The target is an HTH hxlR-type domain-containing protein from bacteria.

Target sequence: MPTDPPSDISDVSLPARHILAIIGDKWTTIVLYCLSIREHRRLNELQRHIPDISRKMLIQTLRKLERDGLLERTVYHQVPPKTEYRLTNDGRKLREAITWLCEWGAINRELIDRIMKARAT

Starting antibody Fv, numbered sequentially along each chain: VH: QVQLVQSGAEVKKPGASVKVSCKASGYDFTLYAINWMRQAPGQGLEWMGWISKQFNQTTYADKFQGRVTFTLDTSISTAYMELSRLRSDDTAVYYCARNIGKFRVLGGLSIWGQGTLVTVSS VL: DVVMTQSPLSLPVTLGQPASISCRSSQSLVNYFGISKLHWYLQKPGQSPQLLIYEASNRASGVPDRFSGSGSGTDFTLKISRVEAEDVGVYYCMQTVGAKHTFGQGTKLEIK

Backbone model:
Amino acid sequence: MPTDPPSDISDVSLPARHILAIIGDKWTTIVLYCLSIREHRRLNELQRHIPDISRKMLIQTLRKLERDGLLERTVYHQVPPKTEYRLTNDGRKLREAITWLCEWGAINRELIDRIMKARAT
Amino acid sequence: QVQLVQSGAEVKKPGASVKVSCKASGYDFTLYAINWMRQAPGQGLEWMGWISKQFNQTTYADKFQGRVTFTLDTSISTAYMELSRLRSDDTAVYYCARNIGKFRVLGGLSIWGQGTLVTVSS
Amino acid sequence: DVVMTQSPLSLPVTLGQPASISCRSSQSLVNYFGISKLHWYLQKPGQSPQLLIYEASNRASGVPDRFSGSGSGTDFTLKISRVEAEDVGVYYCMQTVGAKHTFGQGTKLEIK
Repeated sequence: MPTDPPSDISDVSLPARHILAIIGDKWTTIVLYCLSIREHRRLNELQRHIPDISRKMLIQTLRKLERDGLLERTVYHQVPPKTEYRLTNDGRKLREAITWLCEWGAINRELIDRIMKARAT
Repeated sequence: QVQLVQSGAEVKKPGASVKVSCKASGYDFTLYAINWMRQAPGQGLEWMGWISKQFNQTTYADKFQGRVTFTLDTSISTAYMELSRLRSDDTAVYYCARNIGKFRVLGGLSIWGQGTLVTVSS
Repeated sequence: DVVMTQSPLSLPVTLGQPASISCRSSQSLVNYFGISKLHWYLQKPGQSPQLLIYEASNRASGVPDRFSGSGSGTDFTLKISRVEAEDVGVYYCMQTVGAKHTFGQGTKLEIK
């Protein structure tokens, strides 16, 4: 067995590590990508666009993004009550970077597929 | 407002080339892709390709590879499509269009030019 | 190459009645984030095409809510809940799942 990685790997490059932790979260990236064109969405709209996510996981992801200051939740006190989610300024900045990355990946699909195939062997 | 304005109609002889311009206004030209389409009389839409400065990417449909060239002049927010070795079946209306969202270059085409009729006849 | 097949190619509809147009792809249009990269356009007589629906189910700005899109993967549907005279034209689906894009053949909607 190789020894445990040096402890400084887990401590190194904290800004880069934090960026990777944010964009490496599958549901965070997908939700922000879905909000890239239309900033105000209800829960049911997001669920329809992301059919593979459970409602529980979608709510957890939205709450996490809200805690992170990337989303705002607005409750309209009407009958029936309406709740909408929108990106904050910080959320929009991160969404743009994620959008660029997603499109780059799709443009370079052959490269990505070759890397992933090699890794599976 | 956001719009794409294309150059005027052209009449060309077989074997010539045509260069259609597409001038953008009302948005940051460099953050979006320009797609080119054509539509022969009475026929459906045909995708010719797209170009993006941000992604440093030009993609041509296989049918047009070797005959079409896309260029950008970002100083005047203008895209160009040049089609060479024209044939009578290249007679069509040519459209430029921009994708819907910033950086979403593989998205739907939300803004379209008015079209440019190119007629190829002897 | 991704082939896009629309049906029907000609769709006569009585004013005020619903209409439904099908689009089928030869390959999955789902990107690796689970988003179907399928868009719908309307080309009214004498006009440039206009975007109706993007990414299978999202209405573009200014599009009436009588238009809806559904489907995922390879099978997609555009529905008009009540056809109005201004809906006459040719409807196209388009895939953008990869760098090379493809239109369907078009569906001509007419009032009978």

All structures and binding effects described here come from computation rather than measurement.

## Design 1

Heavy-chain R104→V was paired with light-chain E55→N. The arginine had rested against target Y33 and I37, hydrogen-bonding to S36 and the Y33 backbone, while the glutamate had hydrogen-bonded to target H49.

The design ranked about level with the start, which remained the running best. Valine only grazed target T99 and E103, and asparagine only brushed I37. The contacts do not explain why losing those hydrogen bonds cost so little.

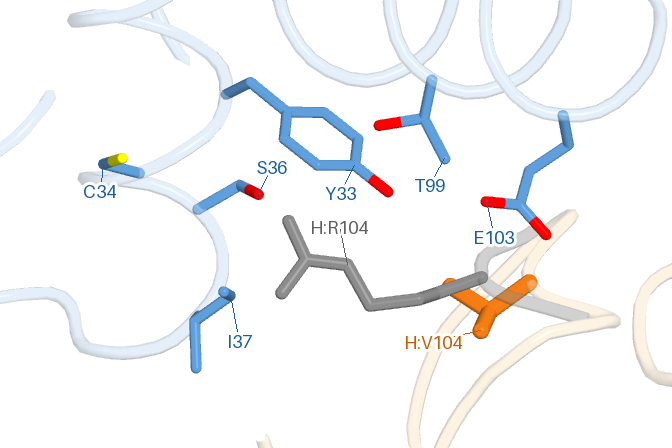
Heavy-chain R104→V, with the old side chain in gray, the new one in orange, and target residues including Y33, S36 and I37 in blue. Each close-up shows one of several predicted models, with close polar atoms joined by dashes; the description keeps to bonds found in a majority of the models.

## Design 2

The edits were heavy-chain D28→T and V105→P. The aspartate had no lasting target contact, and the valine, in CDR-H3, lay against target E103.

This pair underperformed the start in silico. Proline still touched target E103, but heavy-chain K102 lost its packing against target E96. Proline restricts the backbone and lacks an amide hydrogen, which may have disturbed the loop, though its effect was not isolated.

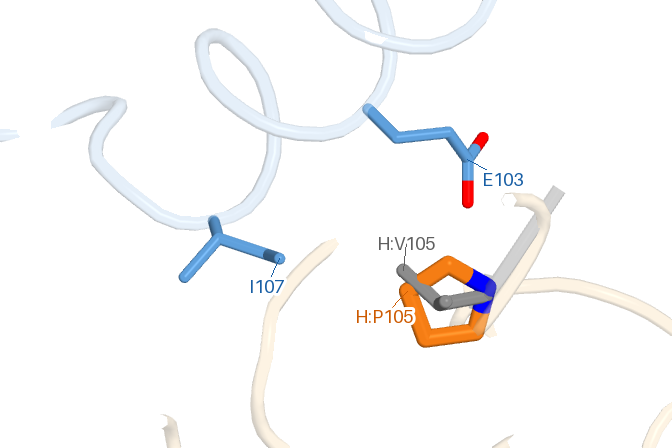
Heavy-chain V105→P beside target E103 and I107.

## Design 3

Heavy-chain K102→N and R104→H changed two basic CDR-H3 residues. The lysine had formed a salt bridge with target E96, and the arginine had engaged Y33, S36 and I37.

The variant was predicted to bind more weakly than the start. Asparagine made no persistent contact, and histidine kept only target I37. Since design 1 tolerated losing the arginine, the missing salt bridge is the likelier cause, although histidine could carry its own penalty.

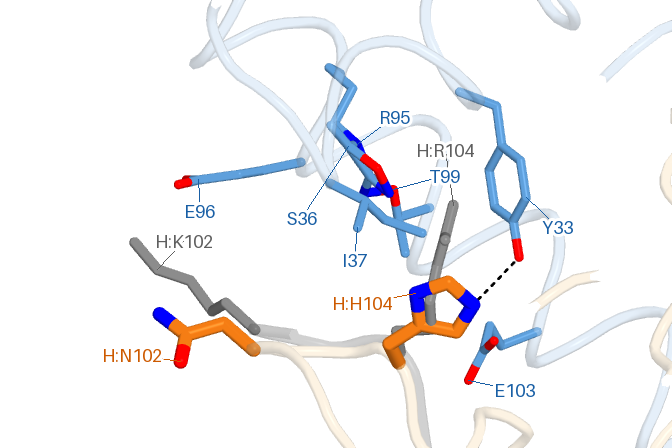
Heavy-chain R104→H and K102→N with target Y33, S36, I37 and E96.

## Design 4

Heavy-chain F55→P came with light-chain I35→T. The CDR-H2 phenylalanine had nestled against W100, E103, W104 and I107 on a target helix, and the isoleucine had touched target Y33 and H49.

The result ranked far worse than the start. The antibody could not be placed reliably, so its new contacts are unknown. Both edits reduced nonpolar surface, and proline probably could not cover the helix as an aromatic ring did.

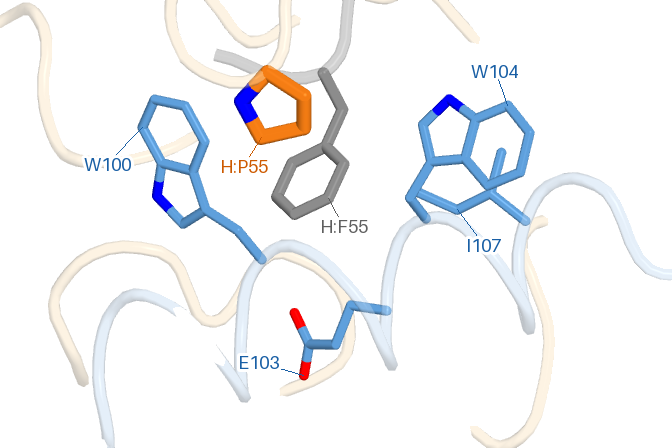
Heavy-chain F55→P with target W100, E103, W104 and I107.

## Design 5

Heavy-chain F55→Y altered the same helix-facing ring, while light-chain S57→G removed a side chain that only skimmed target H49.

Predicted binding was essentially unchanged, and the start stayed the running best. Tyrosine kept the phenylalanine's partners, suggesting that this site has room for a hydroxyl as long as the ring remains.

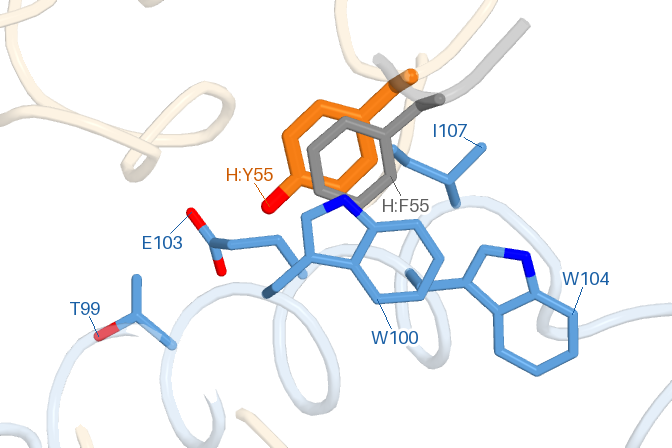
Heavy-chain F55→Y beside target W100, E103, W104 and I107.

## Design 6

Both edits were in the light chain: F33→Y and E55→Y. The phenylalanine had contacted target T29, I30 and C102, and the glutamate had hydrogen-bonded to H49.

This design neither outperformed nor underperformed the start in silico, and was not kept. Light-chain Y33 preserved the old contacts and added target Y33. Light-chain Y55 leaned on target I37, while heavy-chain I100 lost that contact and heavy-chain R104 lost its hold on target Y33. Gains and losses may have cancelled.

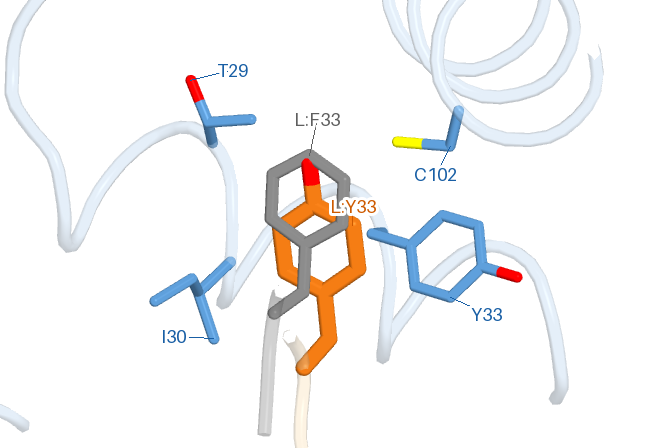
Light-chain F33→Y among target T29, I30, Y33 and C102.

## Design 7

Heavy-chain K53→S was combined with heavy-chain I100→L. The lysine had no regular partner on the target, whereas the isoleucine sat against target I37.

The edits were predicted to destabilize the complex relative to the start. Neither new residue held a contact. Leucine is similarly hydrophobic but branches farther from the backbone, so shape may matter here. An indirect effect of the serine also remains possible.

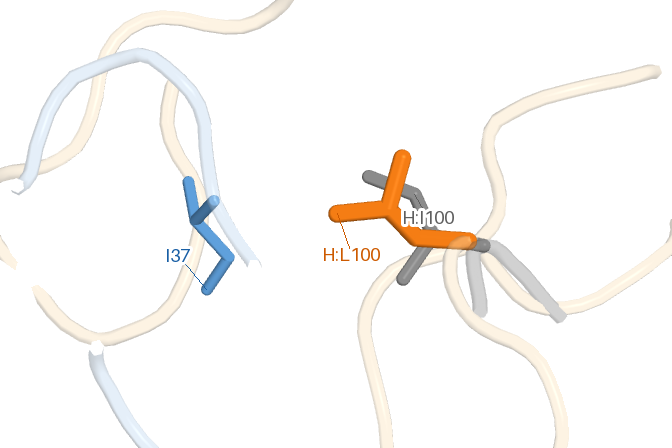
Heavy-chain I100→L near target I37.

## Design 8

Heavy-chain Q54→I and F55→D changed neighbours in CDR-H2. The glutamine had lightly touched target W100, part of the patch covered by the phenylalanine.

This variant was expected to be a far weaker binder than the start, and no dependable binding arrangement emerged. Aspartate plausibly suits the site poorly, since it puts a small, negatively charged group beside nonpolar side chains and target E103.

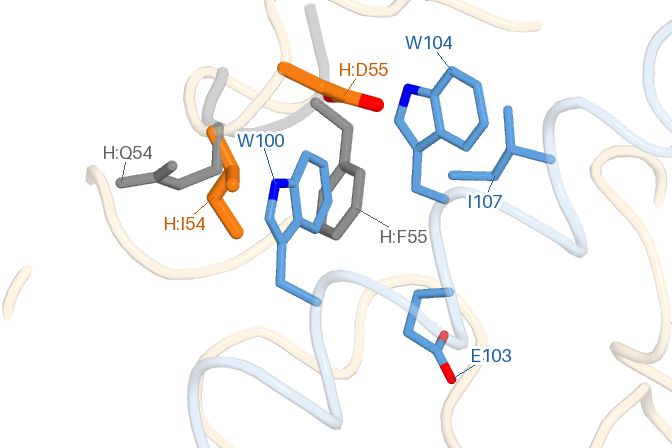
Heavy-chain F55→D and Q54→I with target W100, E103, W104 and I107.

## Design 9

Heavy-chain F55→L replaced the ring lying against target W100 and W104, and light-chain S57→R enlarged a residue in marginal contact with target H49.

Binding was predicted to be much weaker than for the start, with the antibody's position left uncertain. Hydrophobicity alone may not substitute for a broad, flat ring, although the arginine could also have contributed.

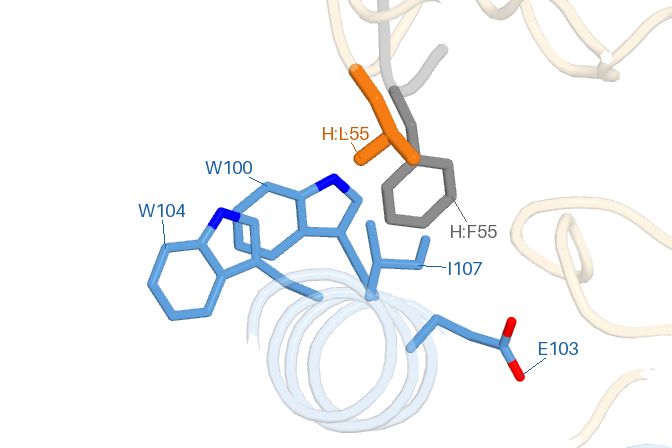
Heavy-chain F55→L with target W100, E103, W104 and I107.

## Design 10

Heavy-chain G101→M and light-chain A99→Q enlarged two small residues. The glycine had just reached target I37, and the CDR-L3 alanine had no sustained contact.

The pair outperformed the start in silico and became the running best. Methionine lay against target S36, I37 and R95. Glutamine touched target I107 and hydrogen-bonded to its backbone, which alanine's methyl group cannot do. Either edit could have supplied the gain.

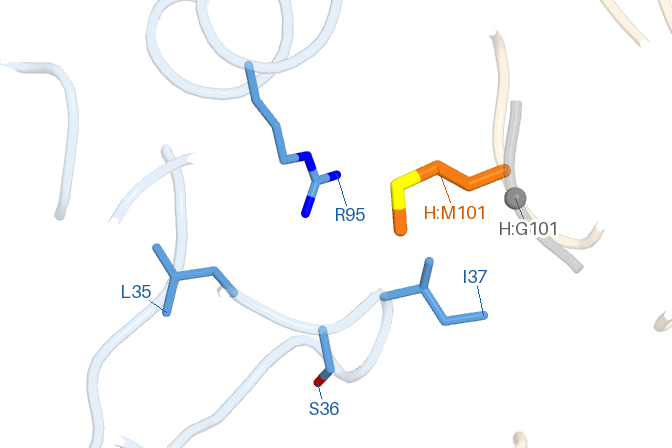
Heavy-chain G101→M beside target S36, I37 and R95.

## Design 11

Heavy-chain M101→N and light-chain Q99→D replaced both new residues, which had contacted target S36, I37 and R95 on one side and I107 on the other.

The design ranked worse than design 10. Neither shorter side chain kept a contact, and heavy-chain K102 and F103 lost packing against target E96 and W100, respectively. Aspartate lacks glutamine's reach and its amide donor, which may account for part of the decline.

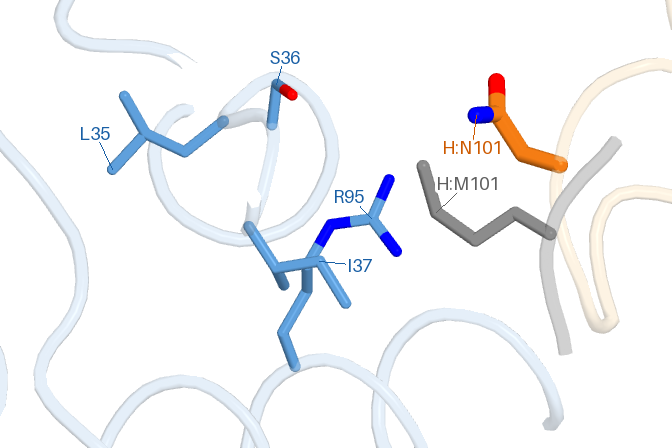
Heavy-chain M101→N near target S36, I37 and R95.

## Design 12

Heavy-chain M101→N was now paired with heavy-chain Q54→L. The methionine had covered target S36, I37 and R95, and the glutamine had only grazed W100.

A weaker binder was expected, so design 10 remained the running best. Leucine settled against target W100, but asparagine again found no partner, and heavy-chain R104 lost a hydrogen bond to target T99. The repeated decline casts suspicion on asparagine, though it was never tested alone.

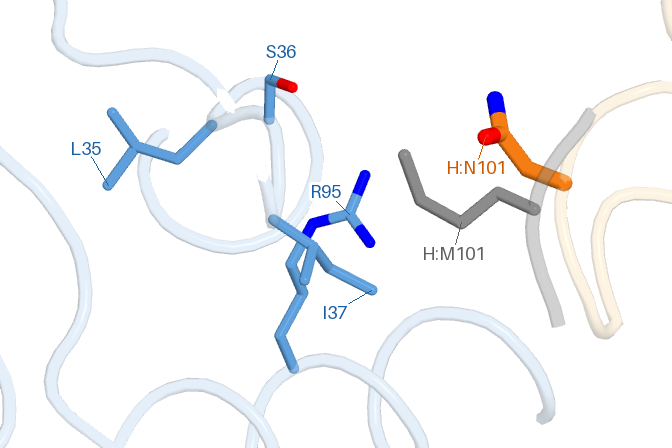
Heavy-chain M101→N with target L35, S36, I37 and R95.

## Design 13

Heavy-chain F55→L came with light-chain R59→Y. The phenylalanine had spanned target W100, E103, W104 and I107, and the arginine had sat near the similarly charged target R38.

The variant underperformed design 10 by a wide margin in silico. Leucine retained only target W100, while tyrosine brushed E39. Removing a possible charge repulsion should have done little harm, so the lost aromatic coverage is the likelier explanation, consistent with design 9.

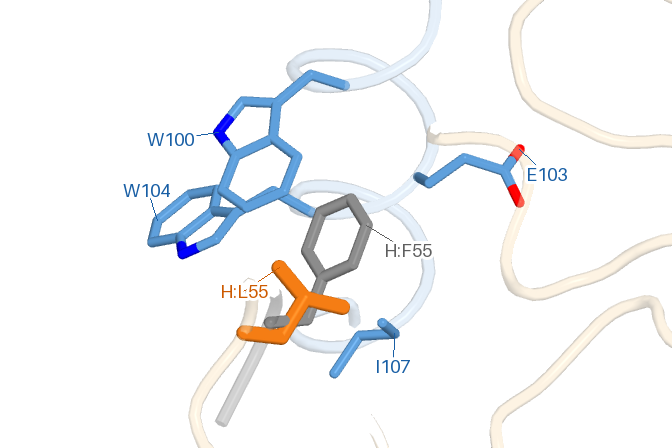
Heavy-chain F55→L beside target W100, E103, W104 and I107.

## Design 14

Heavy-chain D28→N changed a residue without steady target contact. Heavy-chain M101→G restored glycine where methionine had touched target S36, I37 and R95.

This design was predicted to bind more tightly than design 10 and became the running best. Glycine hardly reached target I37, and asparagine made no contact, but heavy-chain Q54, F103 and R104 gained interactions with target W100, T99 and Y33, respectively. Some other contacts were lost.

Methionine's packing thus appeared dispensable, pointing to light-chain Q99 as the likelier source of the gain in design 10. Lost packing alone also cannot explain the results with asparagine at heavy-chain 101, whose polarity or backbone preferences may have suited the loop poorly.

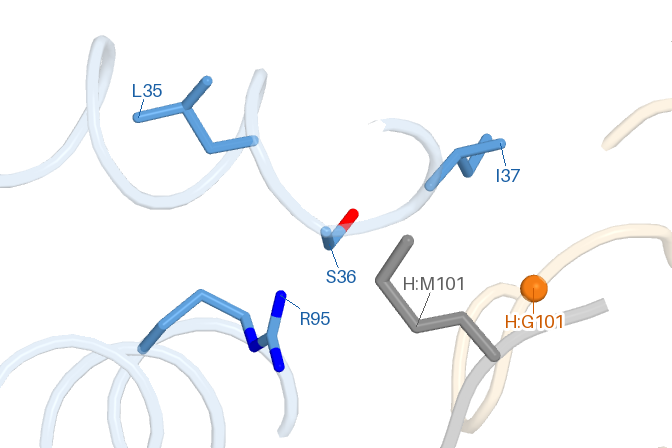
Heavy-chain M101→G near target S36, I37 and R95.

## Design 15

Heavy-chain N99→S was combined with light-chain K37→M. In the running best, the asparagine had no lasting target contact and the lysine only skimmed target Y33.

The pair ranked better than design 14 and was carried forward. Neither new residue held a target contact, although heavy-chain R104 gained packing against target S36. The contacts explain little here, and the benefit may have come through loop positioning.

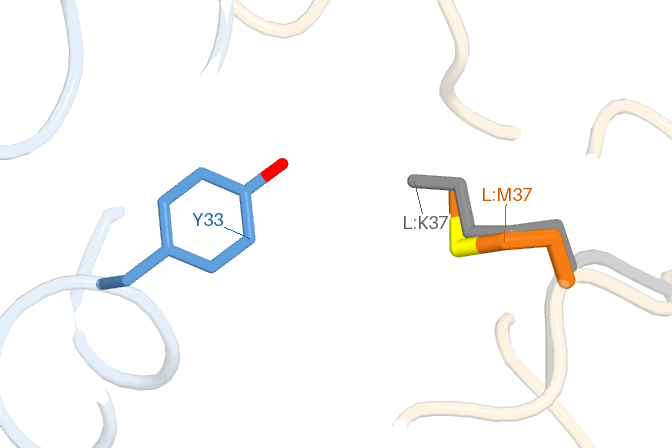
Light-chain K37→M near target Y33.

## The overall best

Design 15 was the overall best and ranked far better than the start, with a confidently predicted interface. It carried heavy-chain D28→N and N99→S, plus light-chain K37→M and A99→Q.

Final sequence: VH: QVQLVQSGAEVKKPGASVKVSCKASGYNFTLYAINWMRQAPGQGLEWMGWISKQFNQTTYADKFQGRVTFTLDTSISTAYMELSRLRSDDTAVYYCARSIGKFRVLGGLSIWGQGTLVTVSS VL: DVVMTQSPLSLPVTLGQPASISCRSSQSLVNYFGISMLHWYLQKPGQSPQLLIYEASNRASGVPDRFSGSGSGTDFTLKISRVEAEDVGVYYCMQTVGQKHTFGQGTKLEIK

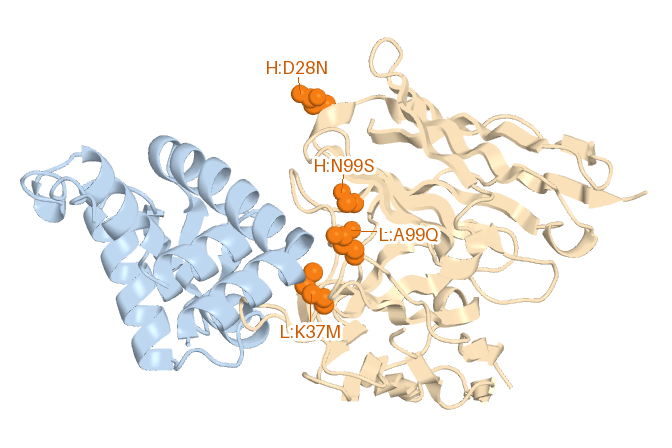
The whole final complex, with the target in pale blue, the binder in pale orange, and side chains that differ from the start as orange spheres.

## What this target wants

The predictions most clearly favored an aromatic residue at heavy-chain 55, covering target W100, E103, W104 and I107. Phenylalanine and tyrosine both served, whereas every design with proline, aspartate or leucine there ranked far worse. They also favored glutamine at light-chain 99, reaching the target I107 backbone, and accepted either phenylalanine or tyrosine at light-chain 33, against target I30 and C102.

In the heavy-chain CDR-H3, the favored pattern was isoleucine at 100 against target I37, glycine or methionine at 101, lysine at 102 opposite target E96, and V105 and L106 with their backbones hydrogen-bonded to target E103. Heavy-chain R104 was well connected but appeared replaceable by valine. The predictions argued against heavy-chain leucine at 100, asparagine at 101 or 102, and proline at 105. Because edits always came in pairs, these preferences for individual positions remain inferences.